# Fitting an antibody to a helix and its neighbouring strands

This site on a Synechococcus DUF1653 domain-containing protein posed a mixed chemical problem. Aromatic and aliphatic side chains from a helix and nearby strands lay beside an acidic residue and a loop's exposed backbone, and an antibody Fv had to cover the greasy surface without stranding the polar groups.

Target: MTDNDPQFQSHPEQGCIGWLVNTNRHQVVHYRPDPAPENAGWVLIRTYHYNPPRPPEPLNHRRVPYEDAIQTWTMMLKSGWRPCRAPAR

Starting Fv: VH: QVQLVQSGAEVKKPGSSVKVSCKASGGDFNVDGTHWVRQAPGQGLEWIGRINPLFGMTDYNQKFKGRATITADKSTSTAYMELSSLRSEDTAVYYCARYLFKKKKGLVYWGQGTLVTVSS VL: QIQLTQSPSSLSASVGDRVTITCSASSSVKYLYWYQQKPGKAPKAWIYYASNLHSGVPSRFSGSGSGTDYTLTISSLQPEDFATYYCQQSRTGIYTFGGGTKVEIK

In silico complex, binder last:
């Protein structure tokens, strides 16, 4: 149980909330509400190197306003990214 | 092209809770925002909060934080608003409304409203 | 957070009059919208981004403003314009409505 970033999955059995994978790029990305109270309305976007069976490795993160996060998510879906389950550790 | 159908009117006693549903058809339920707005008799519009199911993101009017809970069921394209510890001043018509992310033109689609009456 | 103050709270005017409704924000807003609501009905989106009319809104309506001060103008009031008008701001998904302006036709 190493580094699952703070789990977006506070709701077990709801499937893939906020995760996108691009296997050609060897990356998985997680979108979640920024947990800091001063950042209400912001989304934390974390990018990981994804080369199973190895655990995902953090690459970077950034914070964007909610509207920008939706736009980025939508553009990623058009660019070969697809929803996925949270990757195992 | 988006339709929002709300659950029926409710009569509640003070101290109880109410849960209003809003079933959507059309649009993109996951990326579009579902908002809840109420209007007490003879009064103005009051924003309660919203949900965007894609990231599980909710935001609330501070006035209702702690009493209002907004949730969504992606499988049925239905949003819910639950208001607890009801008081007589919570008597209002409760609307759901949809913000279409692709259009970005405000709250364009509205449900028919759900009258919630809180009386002893 | 951001408070919106509409003025006047109500008005009576004659058909053909020019009507101006103001909306003042407690601090600068990013997106300003106007809604029309008739009694017993849900609000209708009317103006978005301060000045853009929604489809089907008559050209006698216009909106203007920026920063903290916004207006909605009806150049020649018609009987079907009897309604309450609300401004609404959006910043990072947190919404606020103004108190409304009720327009009555004499």
């Amino acid at each position: 149980m190493t580094d699952n970033d703070p789990q977006f999955q506070s709701h077990p059995e709801q499937g893939c909330i906020g995760w996108l994978v691009n296997t050609n790029r060897h990356q998985v990305v997680h979108y979640r509400p920024d947990p800091a109270p001063e950042n209400a309305g912001w989304v934390l976007i974390r990018t990981y190197h994804y080369n199973p069976p190895r655990p995902p490795e953090p690459l970077n993160h950034r914070r964007v306003p909610y509207e920008d996060a939706i736009q980025t998510w939508t553009m990623m879906l058009k660019s070969g990214w697809r929803p996925c389950r949270a990757p195992a550790r | 092209q988006v339709q929002l159908v709300q659950s029926g009117a409710e009569v509640k006693k003070p101290g109880s809770s109410v849960k209003v549903s809003c079933k959507a058809s059309g649009g993109d339920f996951n990326v579009d925002g579902t908002h809840w707005v109420r209007q007490a008799p003879g009064q103005g519009l009051e924003w309660i909060g919203r949900i965007n199911p894609l990231f599980g993101m909710t935001d609330y009017n501070q006035k209702f934080k702690g009493r209002a809970t907004i949730t969504a069921d992606k499988s049925t394209s239905t949003a819910y608003m639950e208001l607890s510890s009801l008081r007589s001043e919570d008597t209002a018509v409760y609307y759901c409304a949809r913000y279409l992310f692709k259009k970005k033109k405000g709250l364009v689609y509205w449900g028919q409203g759900t009258l919630v009456t809180v009386s002893s | 957070q951001i408070q919106l103050t509409q003025s006047p709270s109500s008005l009576s005017a004659s058909v053909g009059d020019r009507v101006t409704i103001t909306c003042s924000a407690s601090s600068s807003v990013k997106y300003l919208y106007w809604y029309q609501q008739k009694p017993g009905k849900a609000p209708k989106a009317w103006i978005y981004y301060a000045s853009n009319l929604h489809s089907g809104v008559p050209s006698r309506f216009s909106g203007s403003g920026s920063g903290t001060d916004y207006t909605l103008t009806i150049s020649s009031l018609q009987p079907e314009d009897f309604a309450t008008y609300y401004c609404q701001q959006s910043r990072t998904g947190i919404y606020t409505f103004g108190g409304g302006t009720k327009v009555e036709i004499k």

All structures and effects on binding came from computation, not experiment. Numbering is sequential along each chain; antibody residues are marked heavy or light, and the rest are the target's.

## Round 1: glutamate in place of heavy Phe55

Glutamate in place of heavy Phe55 made the Fv a far poorer predicted binder than the start. This CDR-H2 ring had nestled between strand residues Tyr31 and Val43 and helix residues Tyr66, Ala69, Ile70 and Trp73. The variant could not be placed reliably, probably because this hydrophobic pocket offered a carboxylate nothing in return for shedding water.

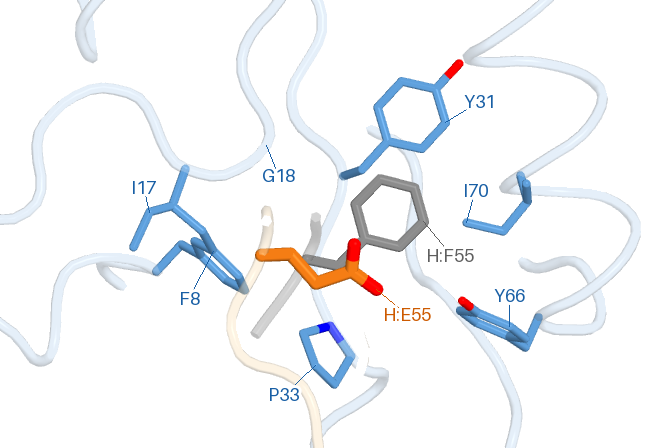
Heavy Phe55 (gray) and its glutamate replacement (orange), overlaid on the earlier pose near target Tyr31, Tyr66 and Ile70 (blue). Throughout, dashed lines are the polar contacts of just the one model drawn; the text follows the consensus of the predictions, so the two can differ.

## Round 2: leucine in place of heavy Val31, aspartate in place of heavy Gly56

With leucine at heavy 31 and aspartate at heavy 56, predicted binding rose. In CDR-H1, valine had touched Ile70, whereas leucine reached Thr74, a helical turn further along. In CDR-H2, aspartate rested against Ile17, which glycine had only grazed.

Elsewhere, heavy Asp59 gained a hydrogen bond to the Gly41 backbone and heavy Tyr99 one to Glu67, while heavy Phe55 left Tyr66. Neither change could be credited alone, and both passed into the current lead.

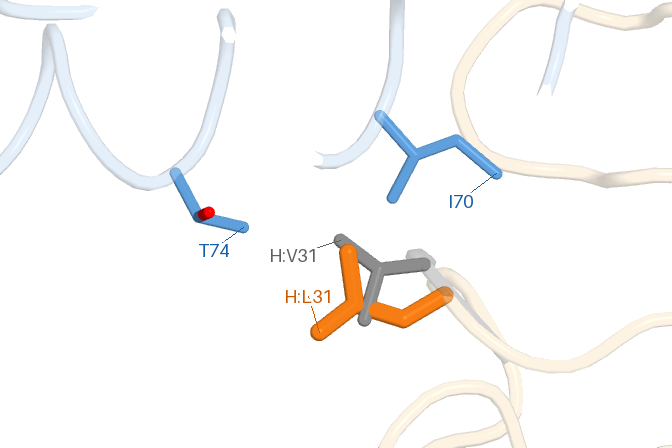
Leucine in place of heavy Val31, beside target Ile70 and Thr74.

## Round 3: threonine in place of heavy Phe55

Computed affinity with threonine at heavy 55 turned out far lower than the current lead's. No convincing complex emerged. Threonine is uncharged, but was probably too short and polar to bridge Tyr31 and Trp73 as the ring had.

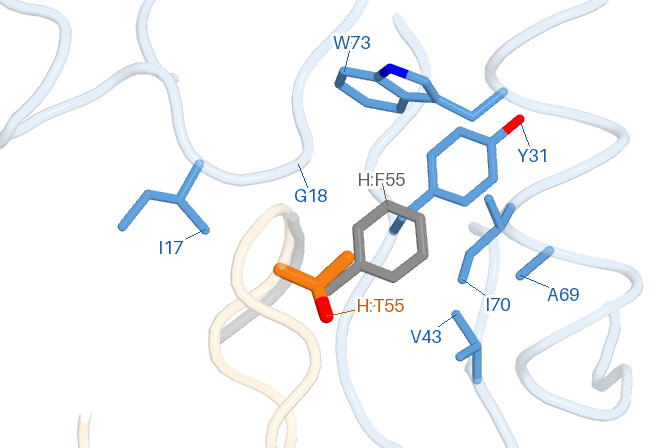
Threonine in place of heavy Phe55, overlaid on the earlier pose near target Tyr31, Val43 and Trp73.

## Round 4: tyrosine in place of heavy Phe55

Tyrosine at heavy 55 strongly disfavored modelled binding, leaving no dependable placement. Only a hydroxyl had been added, which suggested that the pocket lacked either room or a hydrogen-bond partner at the ring's tip.

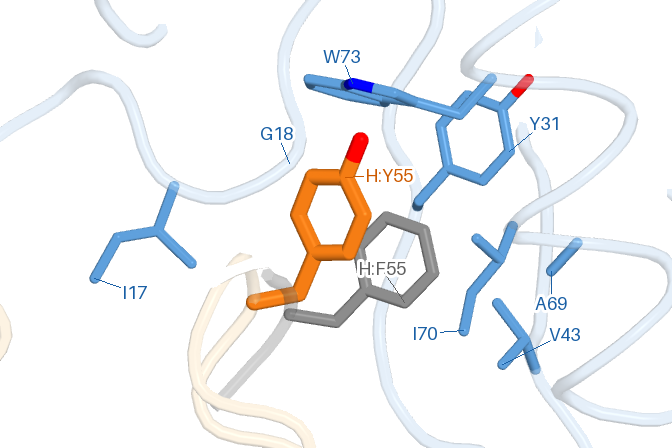
Tyrosine in place of heavy Phe55, overlaid on the earlier pose near target Tyr31, Ala69 and Trp73.

## Round 5: valine in place of heavy Asn52

Next came valine at heavy 52, in CDR-H2, which raised the expected affinity and was kept. The asparagine had hydrogen-bonded to Tyr66 at the start, but by now merely leaned on it. Valine preserved that contact, plausibly without the cost of burying an unpaired amide. Heavy Leu31 slipped off Thr74.

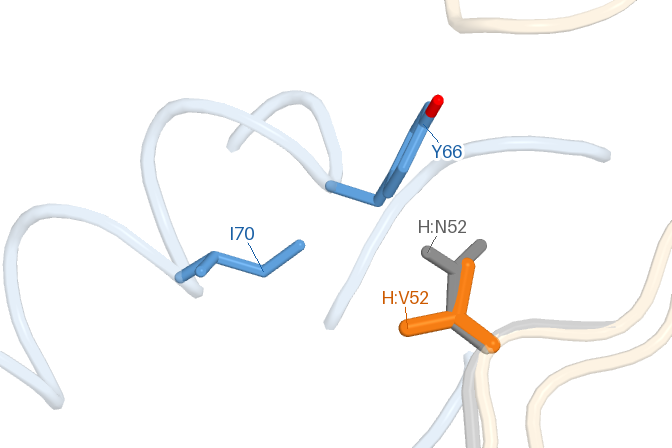
Valine in place of heavy Asn52, beside target Tyr66 and Ile70.

## Round 6: glutamate in place of heavy Phe55, asparagine in place of light Thr92

Glutamate at heavy 55 with asparagine at light 92 gave a predicted binder far inferior to the current lead. The CDR-L3 threonine had hydrogen-bonded to the Ala40 backbone and touched Gly41 and Trp42; the new contacts were too uncertain to read. Glutamate alone had been very damaging in round 1, so the asparagine could not be judged.

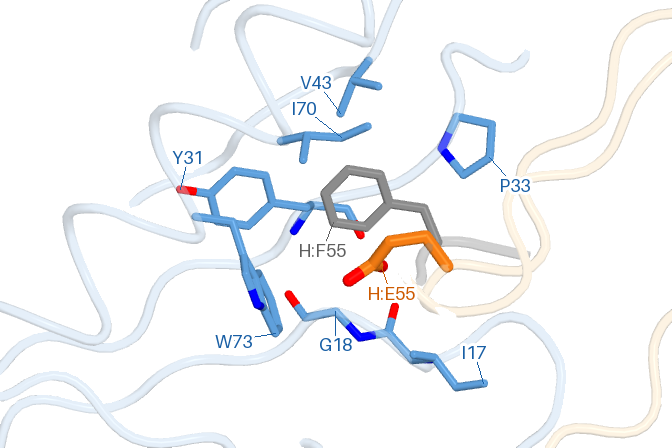
Glutamate in place of heavy Phe55, overlaid on the earlier pose near target Tyr31, Val43 and Ile70.

## Round 7: leucine in place of heavy Tyr99

Given leucine at heavy 99, modelled binding dropped sharply. This CDR-H3 tyrosine had lain against Glu67 and hydrogen-bonded to it. Leucine made no lasting target contact, presumably lacking both the reach and the hydroxyl, and heavy Asp59 also lost touch with Ala40.

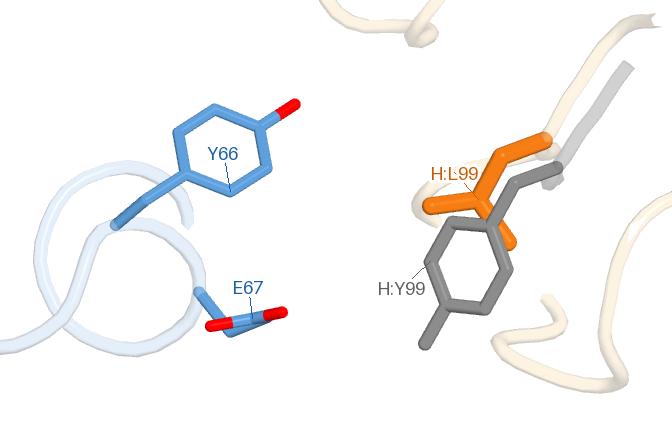
Leucine in place of heavy Tyr99, near target Tyr66 and Glu67.

## Round 8: isoleucine in place of heavy Leu54, asparagine in place of heavy Phe101

Predicted affinity with isoleucine at heavy 54 and asparagine at heavy 101 came out lower. Isoleucine still met Trp73, but where the CDR-H3 ring had covered Glu67, Ile70 and Gln71, asparagine reached only Ile70. Contacts from heavy Asp59 to Ala40 and light Thr92 to Gly41 also lapsed. Reduced helix coverage seemed a likely cause, though neither change was tested alone.

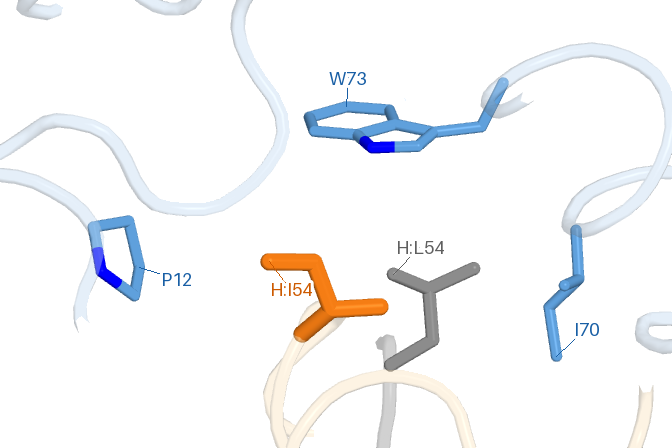
Isoleucine in place of heavy Leu54, near target Pro12, Ile70 and Trp73.

## Round 9: alanine in place of heavy Phe55, lysine in place of heavy Phe101

Alanine at heavy 55 with lysine at heavy 101 greatly disfavored computed binding. Alanine would have left the pocket largely empty, which might have been enough. Without a trustworthy structure, there was no telling whether lysine could pair with Glu67.

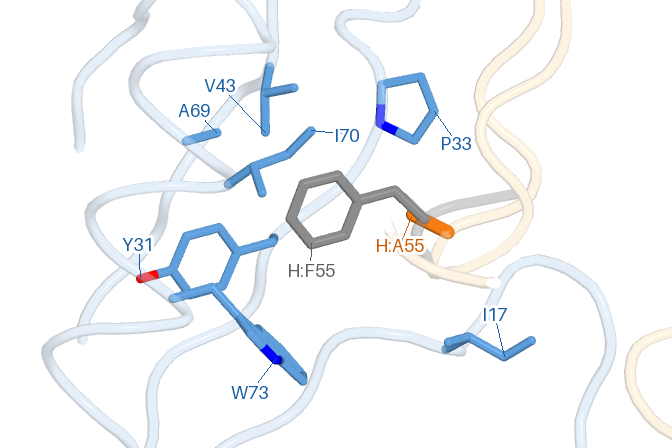
Alanine in place of heavy Phe55, overlaid on the earlier pose near target Val43, Ala69 and Trp73.

## Round 10: isoleucine in place of heavy Asp59

Then came isoleucine at heavy 59, in CDR-H2. Relative to the current lead, predicted affinity was much lowered. Isoleucine touched Ala40 and Gly41 but could not reproduce aspartate's hydrogen bond to the Gly41 backbone. Packing also lapsed between heavy Phe55 and Ile70, heavy Tyr99 and Glu67, and light Thr92 and Gly41, suggesting a disturbance across the interface.

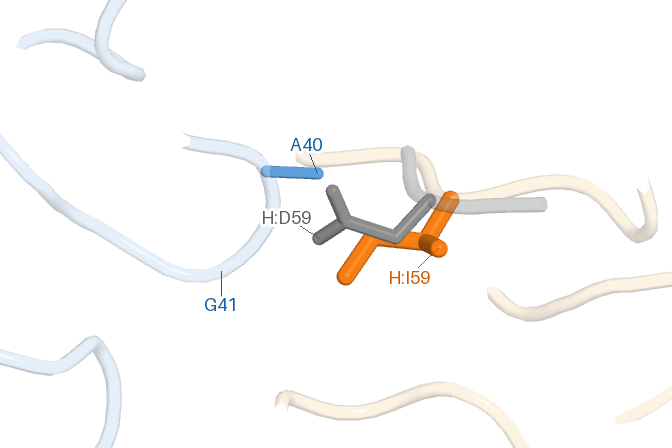
Isoleucine in place of heavy Asp59, beside target Ala40 and Gly41.

## Round 11: serine in place of heavy Gly33

Serine at heavy 33 made a superior predicted binder, which became the current lead. The CDR-H1 glycine had made no persistent contact, and serine only brushed Tyr66. Heavy Leu31 regained Thr74, while heavy Asp59 lost its Ala40 contact and its Gly41 hydrogen bond, so that bond was apparently dispensable. These contacts did not clearly explain the gain.

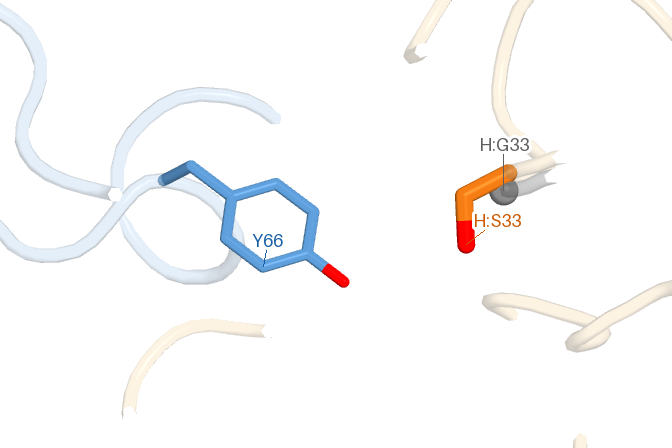
Serine in place of heavy Gly33, near target Tyr66.

## Round 12: valine in place of light Ile94

With valine at light 94, expected binding fell. The CDR-L3 isoleucine had rested on Ala40, which the shorter valine scarcely reached, and light Thr92 lost its hydrogen bond to that residue's backbone. New contacts from heavy Arg50 to Tyr66 and light Thr92 to Pro65 apparently did not compensate, nor did the restored bond from heavy Asp59 to Gly41.

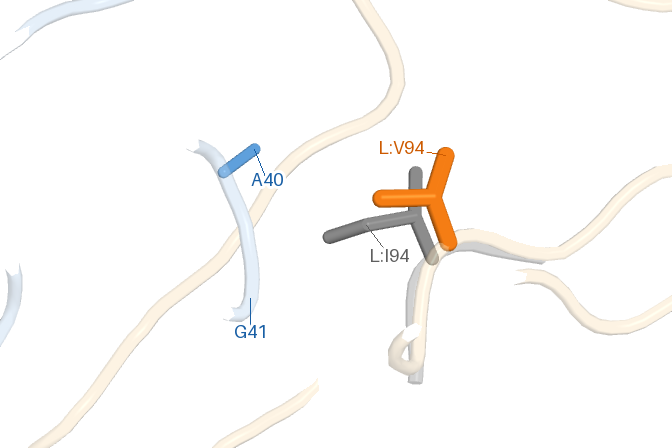
Valine in place of light Ile94, near target Ala40 and Gly41.

## Round 13: leucine in place of light Ile94

Computed affinity with leucine at light 94 was about unchanged, and isoleucine stayed. Leucine kept the Ala40 contact, suggesting that reach mattered more here than branching.

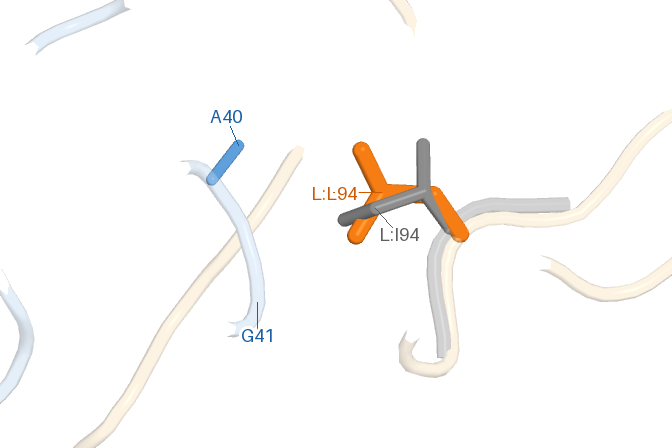
Leucine in place of light Ile94, near target Ala40 and Gly41.

## Round 14: alanine in place of light Thr92, arginine in place of light Gly93

Alanine at light 92 with arginine at light 93 strongly disfavored predicted binding. Alanine gave up threonine's hold on the target loop. Where glycine had just skimmed Tyr66, arginine lay against Ala40, Gly41 and Tyr66 and took over the Ala40 hydrogen bond.

However, heavy Leu31, Leu54 and Phe55 lost target Thr74, Ile70 and Trp73, respectively. The added bulk may have shifted the heavy chain on the helix, although the two changes could not be separated.

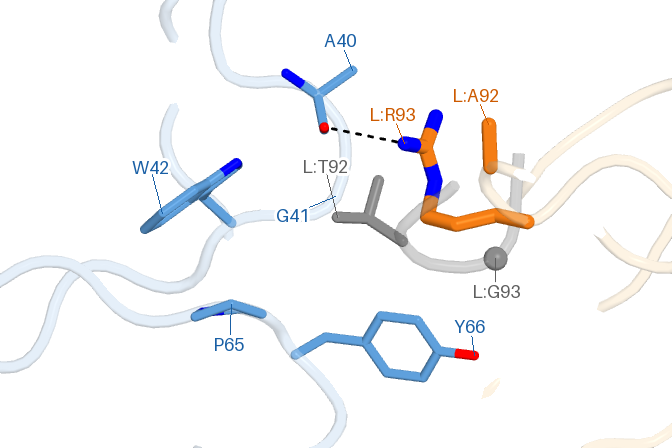
Alanine in place of light Thr92 and arginine in place of light Gly93, near target Ala40, Gly41 and Tyr66.

## Round 15: aspartate in place of heavy Asn30, threonine in place of heavy Met57

This round paired aspartate at heavy 30 with threonine at heavy 57. Modelled affinity was greatly lowered, and no reliable complex emerged. The CDR-H1 asparagine had made no stable contact, whereas the CDR-H2 methionine had stretched across Pro33, Gly41, Trp42, Val43 and Tyr66. Losing that long, flexible side chain was the likelier cause, though unproven.

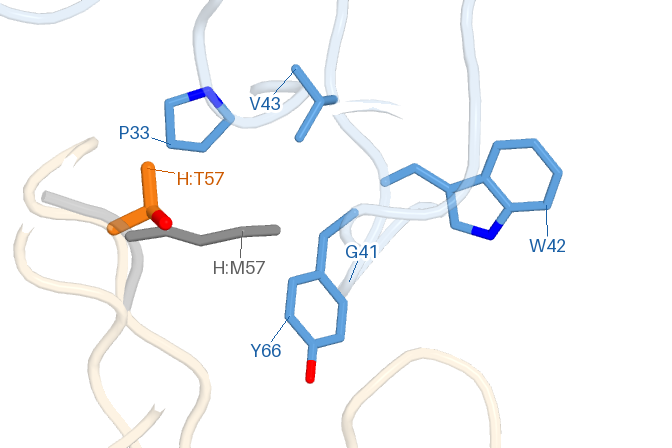
Threonine in place of heavy Met57, overlaid on the earlier pose near target Pro33, Trp42 and Tyr66.

## The highest-ranked design

The round 11 variant ranked highest, with predicted binding far better than the start's. It carried heavy Leu31, Ser33, Val52 and Asp56, and its interface was modelled with confidence.

Final Fv: VH: QVQLVQSGAEVKKPGSSVKVSCKASGGDFNLDSTHWVRQAPGQGLEWIGRIVPLFDMTDYNQKFKGRATITADKSTSTAYMELSSLRSEDTAVYYCARYLFKKKKGLVYWGQGTLVTVSS VL: QIQLTQSPSSLSASVGDRVTITCSASSSVKYLYWYQQKPGKAPKAWIYYASNLHSGVPSRFSGSGSGTDYTLTISSLQPEDFATYYCQQSRTGIYTFGGGTKVEIK

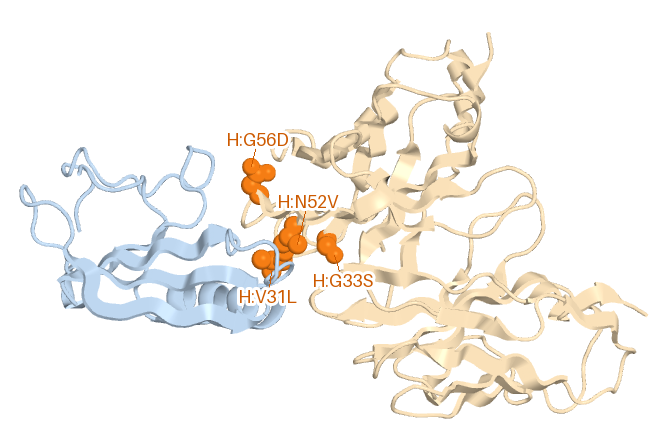
The final complex, with the target pale blue, the Fv pale orange and side chains differing from the start as orange spheres.

## What this target wants

The predictions favored a hydrophobic CDR-H2 core: phenylalanine at heavy 55 between helix and strands, valine at heavy 52 against Tyr66, and probably a long nonpolar side chain at heavy 57. Along the helix they favored tyrosine at heavy 99, hydrogen-bonded to Glu67, and probably a broad ring at heavy 101. Heavy Lys104 also formed a salt bridge with Glu67 in the final model.

Around that core, they preferred serine at heavy 33, the pair of heavy Leu31 and Asp56, aspartate over isoleucine at heavy 59, and isoleucine or leucine at light 94, with light Thr92 and Gly93 retained. They argued against small, charged or hydroxyl-bearing residues at heavy 55, shortening heavy 99 or light 94, and gaining loop contacts at the expense of the hold on the helix.